Scientist: An isoleucine on one of the target's helices sits at the heart of this site, ringed by binder side chains. The target is a bacterial Mor transcription activator domain-containing protein, and the binder is a 70-residue minibinder.

Target: MSEYKLMKEIIDLSVSKVWDAAKLEWSLAQIYEADEPERCLCGHFPIIEICILQNNHNHNQATLGNCCVKKFIGLPSDKIFQAVKRVRKDNEKSLNAEAIIHAYRNGWINEWEYNFSIDTIRKIKLSVKQLQTRVKVNEKMLFNMRRGNQNG

Starting binder: QSLSAHQLFFLLYFLLKALREGDNRAFREIYRLFLEVARRNPNYPGQRRLAERLLREVRRQERRERRRRQ

Colleague: That isoleucine is I101. All structures and binding effects here come from prediction, not laboratory measurement.

Scientist: What happens with the binder swaps F9L, Y44Q and R49L? F9 packs against target I101, Y104 and R105, Y44 leans on Y104, and R49 bonds to N115 and D119.

Colleague: Together they bring a large predicted loss. The variant has no reliable placement on the target, so no single swap can be blamed.

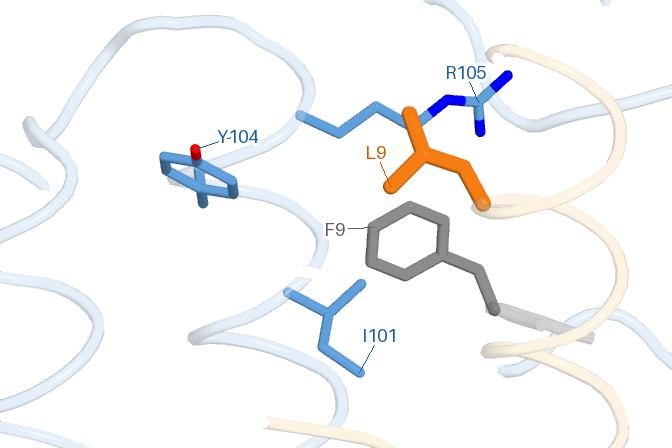
F9L beside target I101, Y104 and R105, with the old side chain gray, the new one orange and target residues blue. The close-ups each come from a single predicted structure, whose polar contacts are dashed; only those that persist from model to model count as bonds in the text.

Scientist: And Q47L alone? That helix 3 glutamine lies against target Y104 and Y114.

Colleague: It outperforms the start in silico and becomes the running best. Leucine keeps both partners, and the backbone of binder G46 gains a hydrogen bond to Y114. A nonpolar side chain probably suits those rings better than an amide.

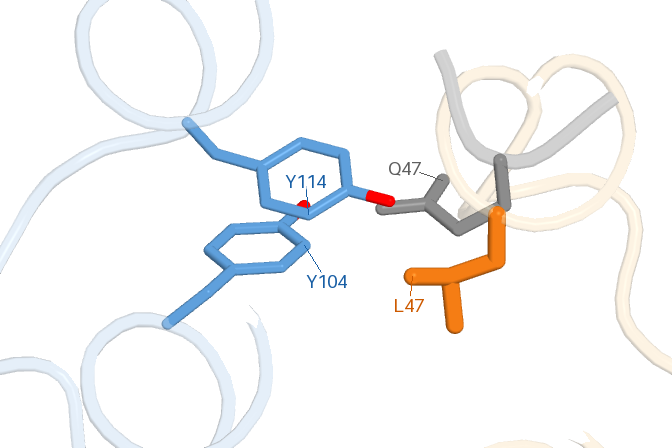
Q47L with target Y104 and Y114.

Scientist: On that design, what about F9Y, K17M and L47W? F9 covers target I101, Y104 and R105, K17 grazes G74, and L47 meets the tyrosines.

Colleague: The variant underperforms badly in silico, with no dependable pose. Bigger side chains at 9 and 47 might crowd Y104, but neither is isolated.

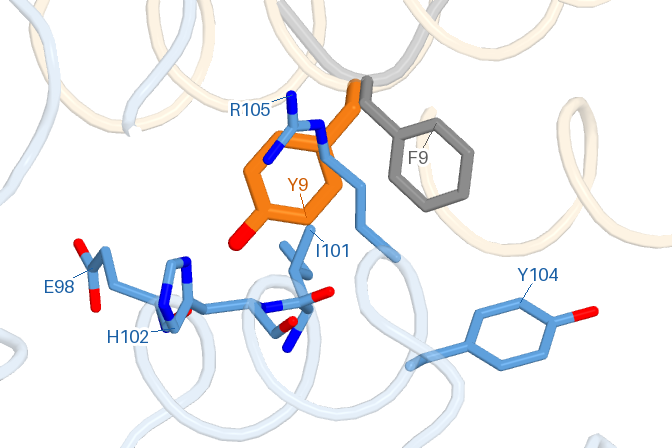
F9Y overlaid on the earlier pose, near target I101, Y104 and R105.

Scientist: How about H6T, L16Y and R53W? H6 now touches target S27 and hydrogen-bonds to N56, L16 rests on A97 and E98, and R53 bonds to the I118 backbone.

Colleague: The predicted loss is large, and the docking uncertain. Two new aromatic rings may be hard to accommodate.

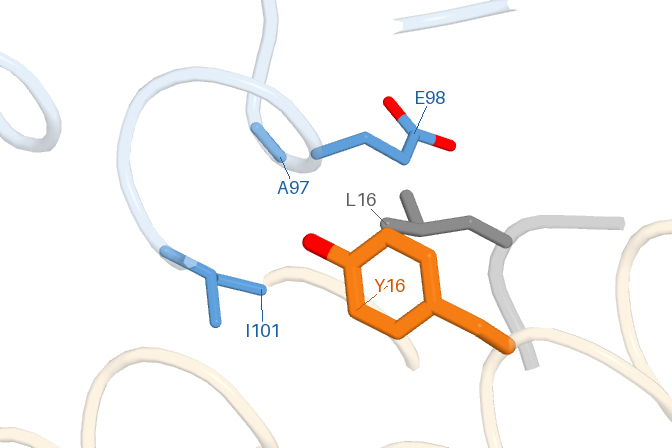
L16Y with target A97, E98 and I101.

Scientist: L3 packs against target N56 and H57. What does L3I do?

Colleague: It's a tie in silico, so the running best stays. Isoleucine makes no lasting contact, suggesting that this packing contributes little.

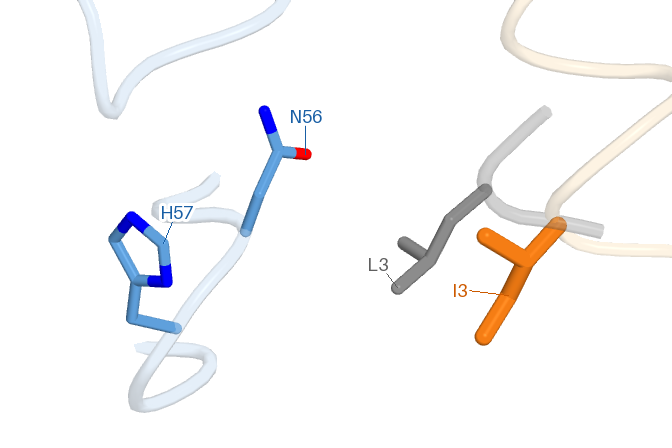
L3I with target N56 and H57.

Scientist: And L3F, against the same pair?

Colleague: Predicted binding is essentially unchanged. The ring touches H57, while binder R49 loses its salt bridge to target D119 at no evident net cost.

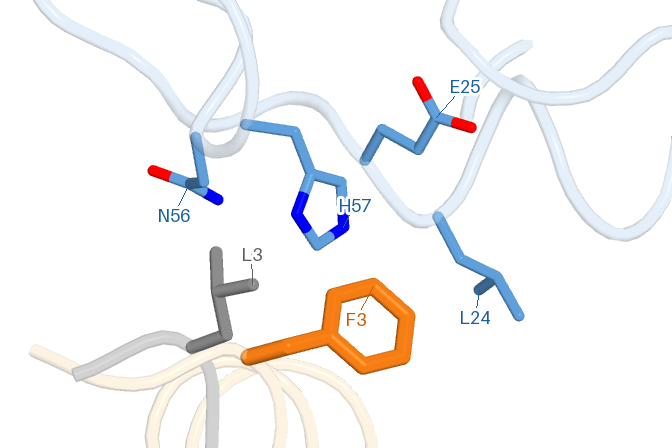
L3F near target N56 and H57.

Scientist: Take L3A, K17I and R20W. L3 meets target N56 and H57, and K17 brushes G74. R20 forms a salt bridge with E98 and lies against K79, a like charge.

Colleague: That's a heavy predicted loss, without a trustworthy pose. Tryptophan removes the repulsion but also the salt bridge, which may matter more.

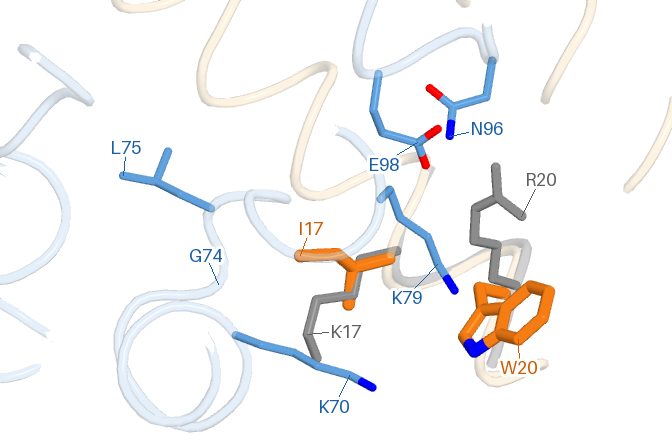
R20W and K17I overlaid on the earlier pose, near target G74, K79 and E98.

Scientist: What of F9Q, R20Y and R53Y? The originals reach the target's I101 patch, E98 and K79, and the I118 backbone, respectively.

Colleague: It falls far short in silico, with no clear binding mode. Giving up a ring and two arginines together leaves the cause open.

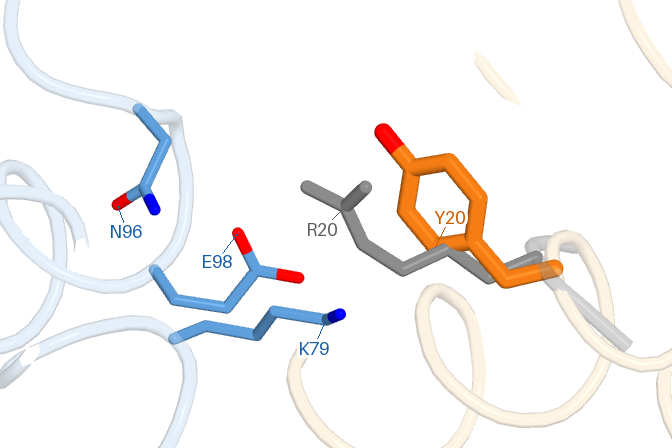
R20Y overlaid on the earlier pose, near target K79, N96 and E98.

Scientist: And F9E by itself, replacing the ring on target I101, Y104 and R105?

Colleague: It underperforms the running best in silico. Glutamate gains a salt bridge to R105 and a hydrogen bond to H102, but leaves Y104, and binder H6 and R53 lose their hydrogen bonds. The new polar contacts apparently can't repay the lost ring packing.

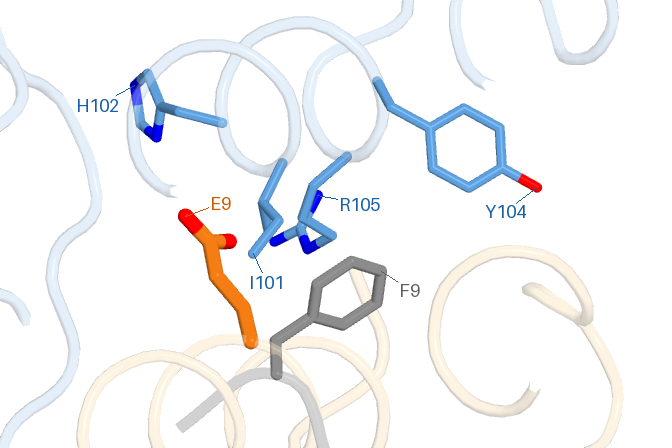
F9E with target I101, H102, Y104 and R105.

Scientist: Consider H6Y, G46E and L50I. H6 touches target S27 and N56, the G46 backbone bonds to Y114, and L50 packs against I101 and I118.

Colleague: A steep predicted loss follows, and the placement is unreliable. Glutamate might intrude where glycine lets the backbone approach Y114, though the other swaps could contribute.

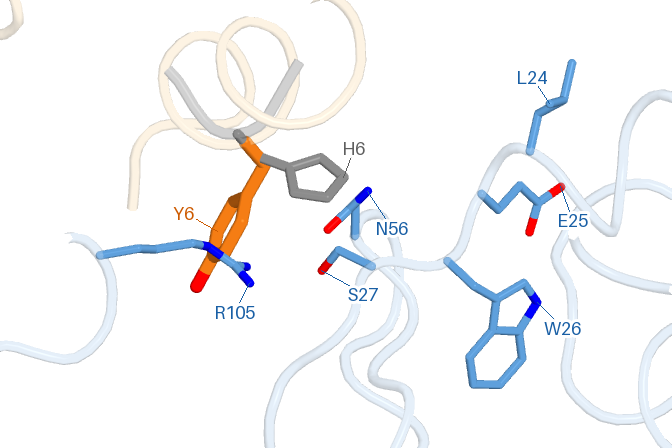
H6Y near target S27, N56 and R105.

Scientist: What about L16H, Y44L and L50M? L16 sits on target A97 and E98, Y44 now only skims Y104, and L50 spans I101 and I118.

Colleague: That gives a predicted loss, and the binder shifts. H16 reaches I101, I118 and Y114, M50 moves to Y104, E111 and Y114, and L44 has no stable partner. Binder R49 finds target E111, but G46 and L47 both lose Y114, which may explain the decline.

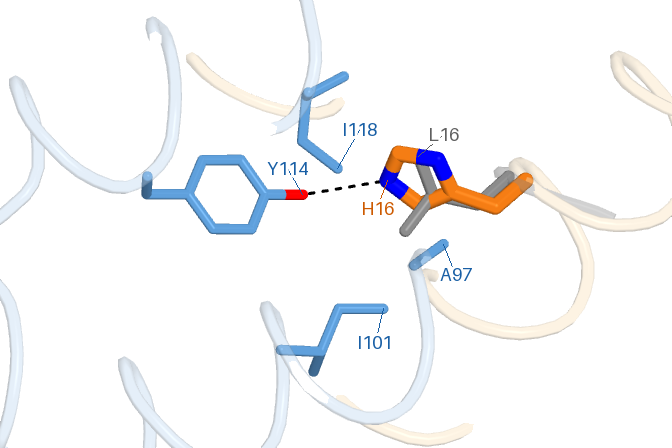
L16H with target A97, I101, Y114 and I118, the old binder overlaid on the new pose.

Scientist: How do L12A, R20L and G46M fare? L12 packs on target I101, R20 meets E98 and K79, and G46 bonds to Y114.

Colleague: They underperform by a wide margin in silico. A12 scarcely reaches I101, and L20 only grazes K79, with no salt bridge. M46 settles on Y104 and Y114 while binder L47 loses Y104, so methionine may displace its neighbor.

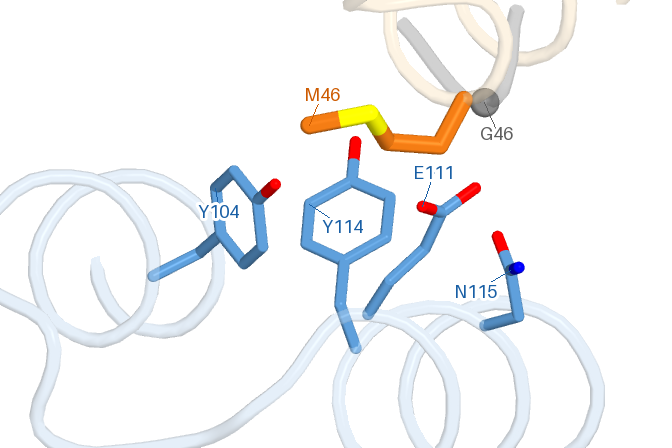
G46M with target Y104, E111, Y114 and N115.

Scientist: And F10W, F14V and L16D? F10 lies on target L24 and L75, F14 on G74, and L16 on A97 and E98.

Colleague: Predicted binding drops sharply, and no convincing pose emerges. Aspartate beside the acidic E98 is one suspect, and tryptophan's bulk another.

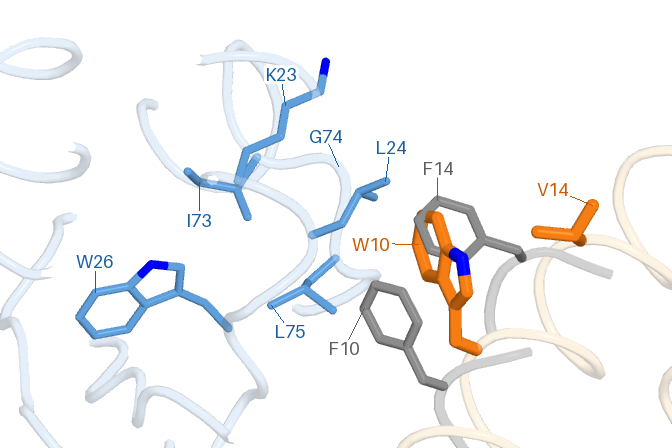
F10W and F14V near target L24, G74 and L75.

Scientist: What about H6F, F14I and K17R? H6 contacts target S27 and N56, F14 covers G74, and K17 hardly reaches it.

Colleague: The variant holds level in silico and isn't carried forward. F6 packs on N56 without a hydrogen bond, I14 has no persistent contact, and R17 still grazes G74. Neither that bond nor the F14 ring seems essential.

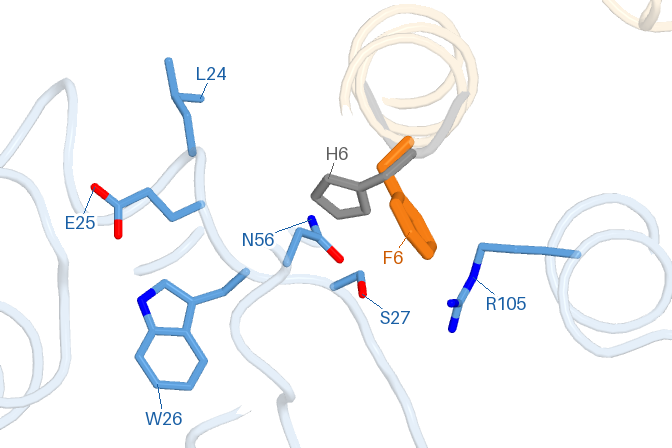
H6F near target S27, N56 and R105.

Scientist: Then K17D alone, given that light touch on target G74?

Colleague: The predicted loss is large. Aspartate makes no steady contact, and binder F9 loses target Y104. The contacts hardly explain so big an effect, though a negative charge or aspartate's poor helix propensity might.

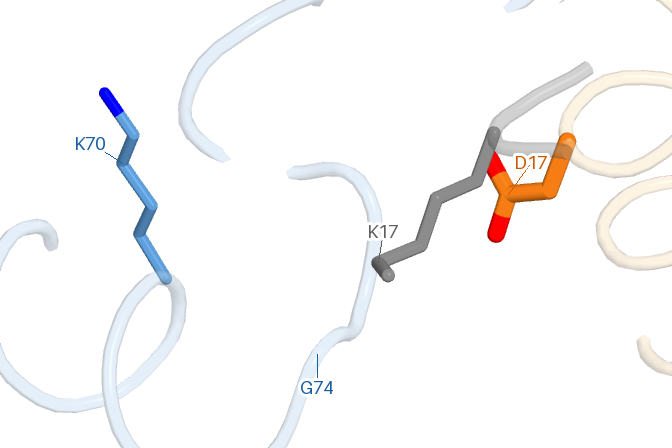
K17D with target K70 and G74.

Scientist: How about H6S, K17S and R53I? H6 meets target S27 and N56, K17 skims G74, and R53 bonds to the I118 backbone.

Colleague: This brings a predicted gain and becomes the running best. S6 nestles against target L24 and hydrogen-bonds to its backbone and to R105, which also bonds to binder Q1. S17 has no regular partner, and I53 just brushes I118. Serine's new bonds are a plausible cause, but no swap is isolated.

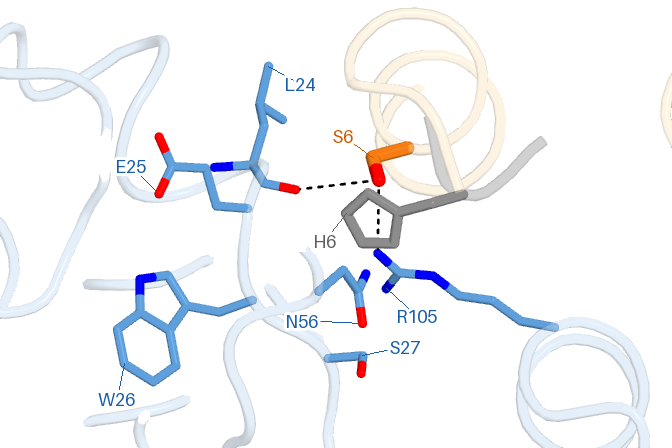
H6S near target L24, N56 and R105.

Scientist: From there, what do L3F, L12F and I53L do? L3 now lightly touches target A21, L24, E25 and H57, L12 packs on I101, and I53 grazes I118.

Colleague: The variant underperforms severely in silico and has no secure pose. L3F was neutral earlier, so I suspect crowding by F12 at I101, although the background has changed.

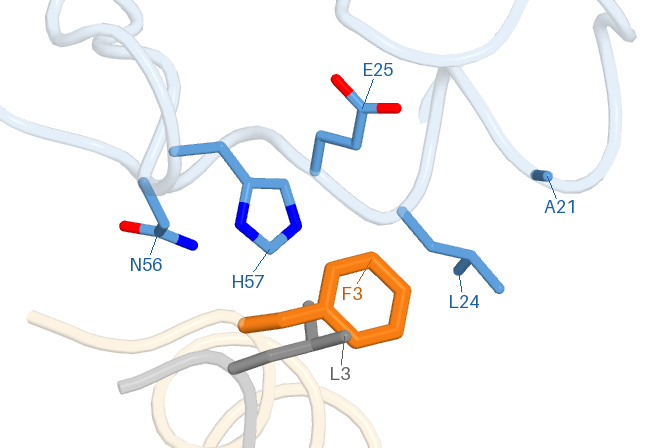
L3F near target A21, L24, E25 and H57.

Scientist: And Y13K? The tyrosine lies across target L75, P76, E98 and I101.

Colleague: That single swap causes a large predicted loss, leaving no credible pose. Lysine could in principle pair with E98, but probably can't replace a broad ring over this mostly nonpolar surface.

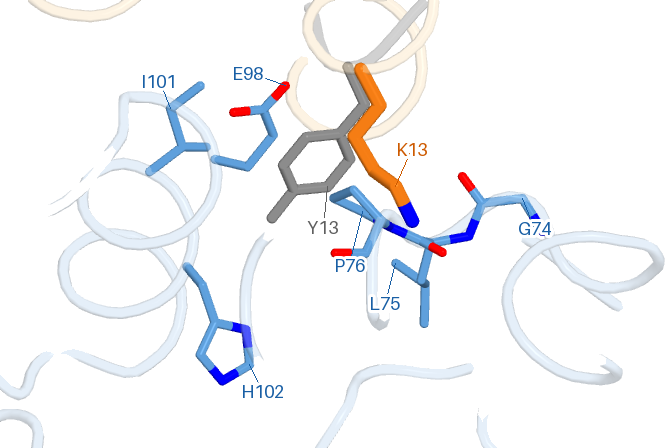
Y13K overlaid on the earlier pose, near target L75, P76, E98 and I101.

Scientist: Which design comes out best overall?

Colleague: The one carrying Q47L, H6S, K17S and R53I. It far outperforms the start in silico, with a confidently modelled interface.

Final binder: QSLSASQLFFLLYFLLSALREGDNRAFREIYRLFLEVARRNPNYPGLRRLAEILLREVRRQERRERRRRQ

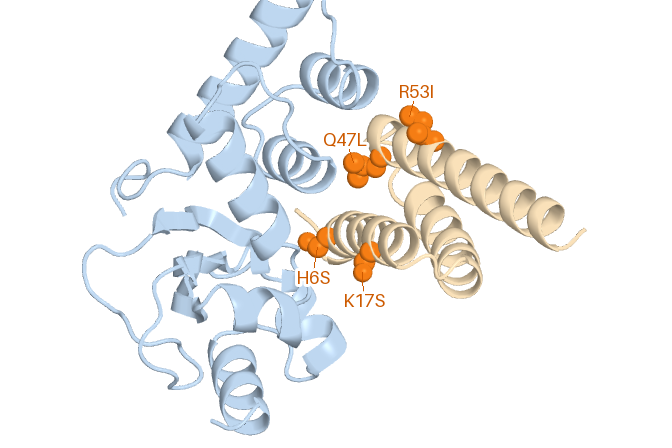
The final complex, with target pale blue, binder pale orange and side chains changed from the start as orange spheres.

Scientist: So what does this target want from a binder?

Colleague: The predictions favor nonpolar cover around target I101 and Y104. Single swaps support aromatic rings at binder positions 9 and 13, and leucine at 47 against Y104 and Y114. Evidence from combined swaps is weaker, but favors keeping F10 on target L24 and L75, leucines at 12, 16 and 50, glycine at 46 beside Y114, and R20 paired with E98. The best design also has a small hydrogen-bonding serine at 6, and needs no positive charge at 17 or 53. Positions 3 and 14 look more forgiving. Avoid glutamate at 9, lysine at 13 and aspartate at 17, and be wary of adding bulk in the middle of the interface.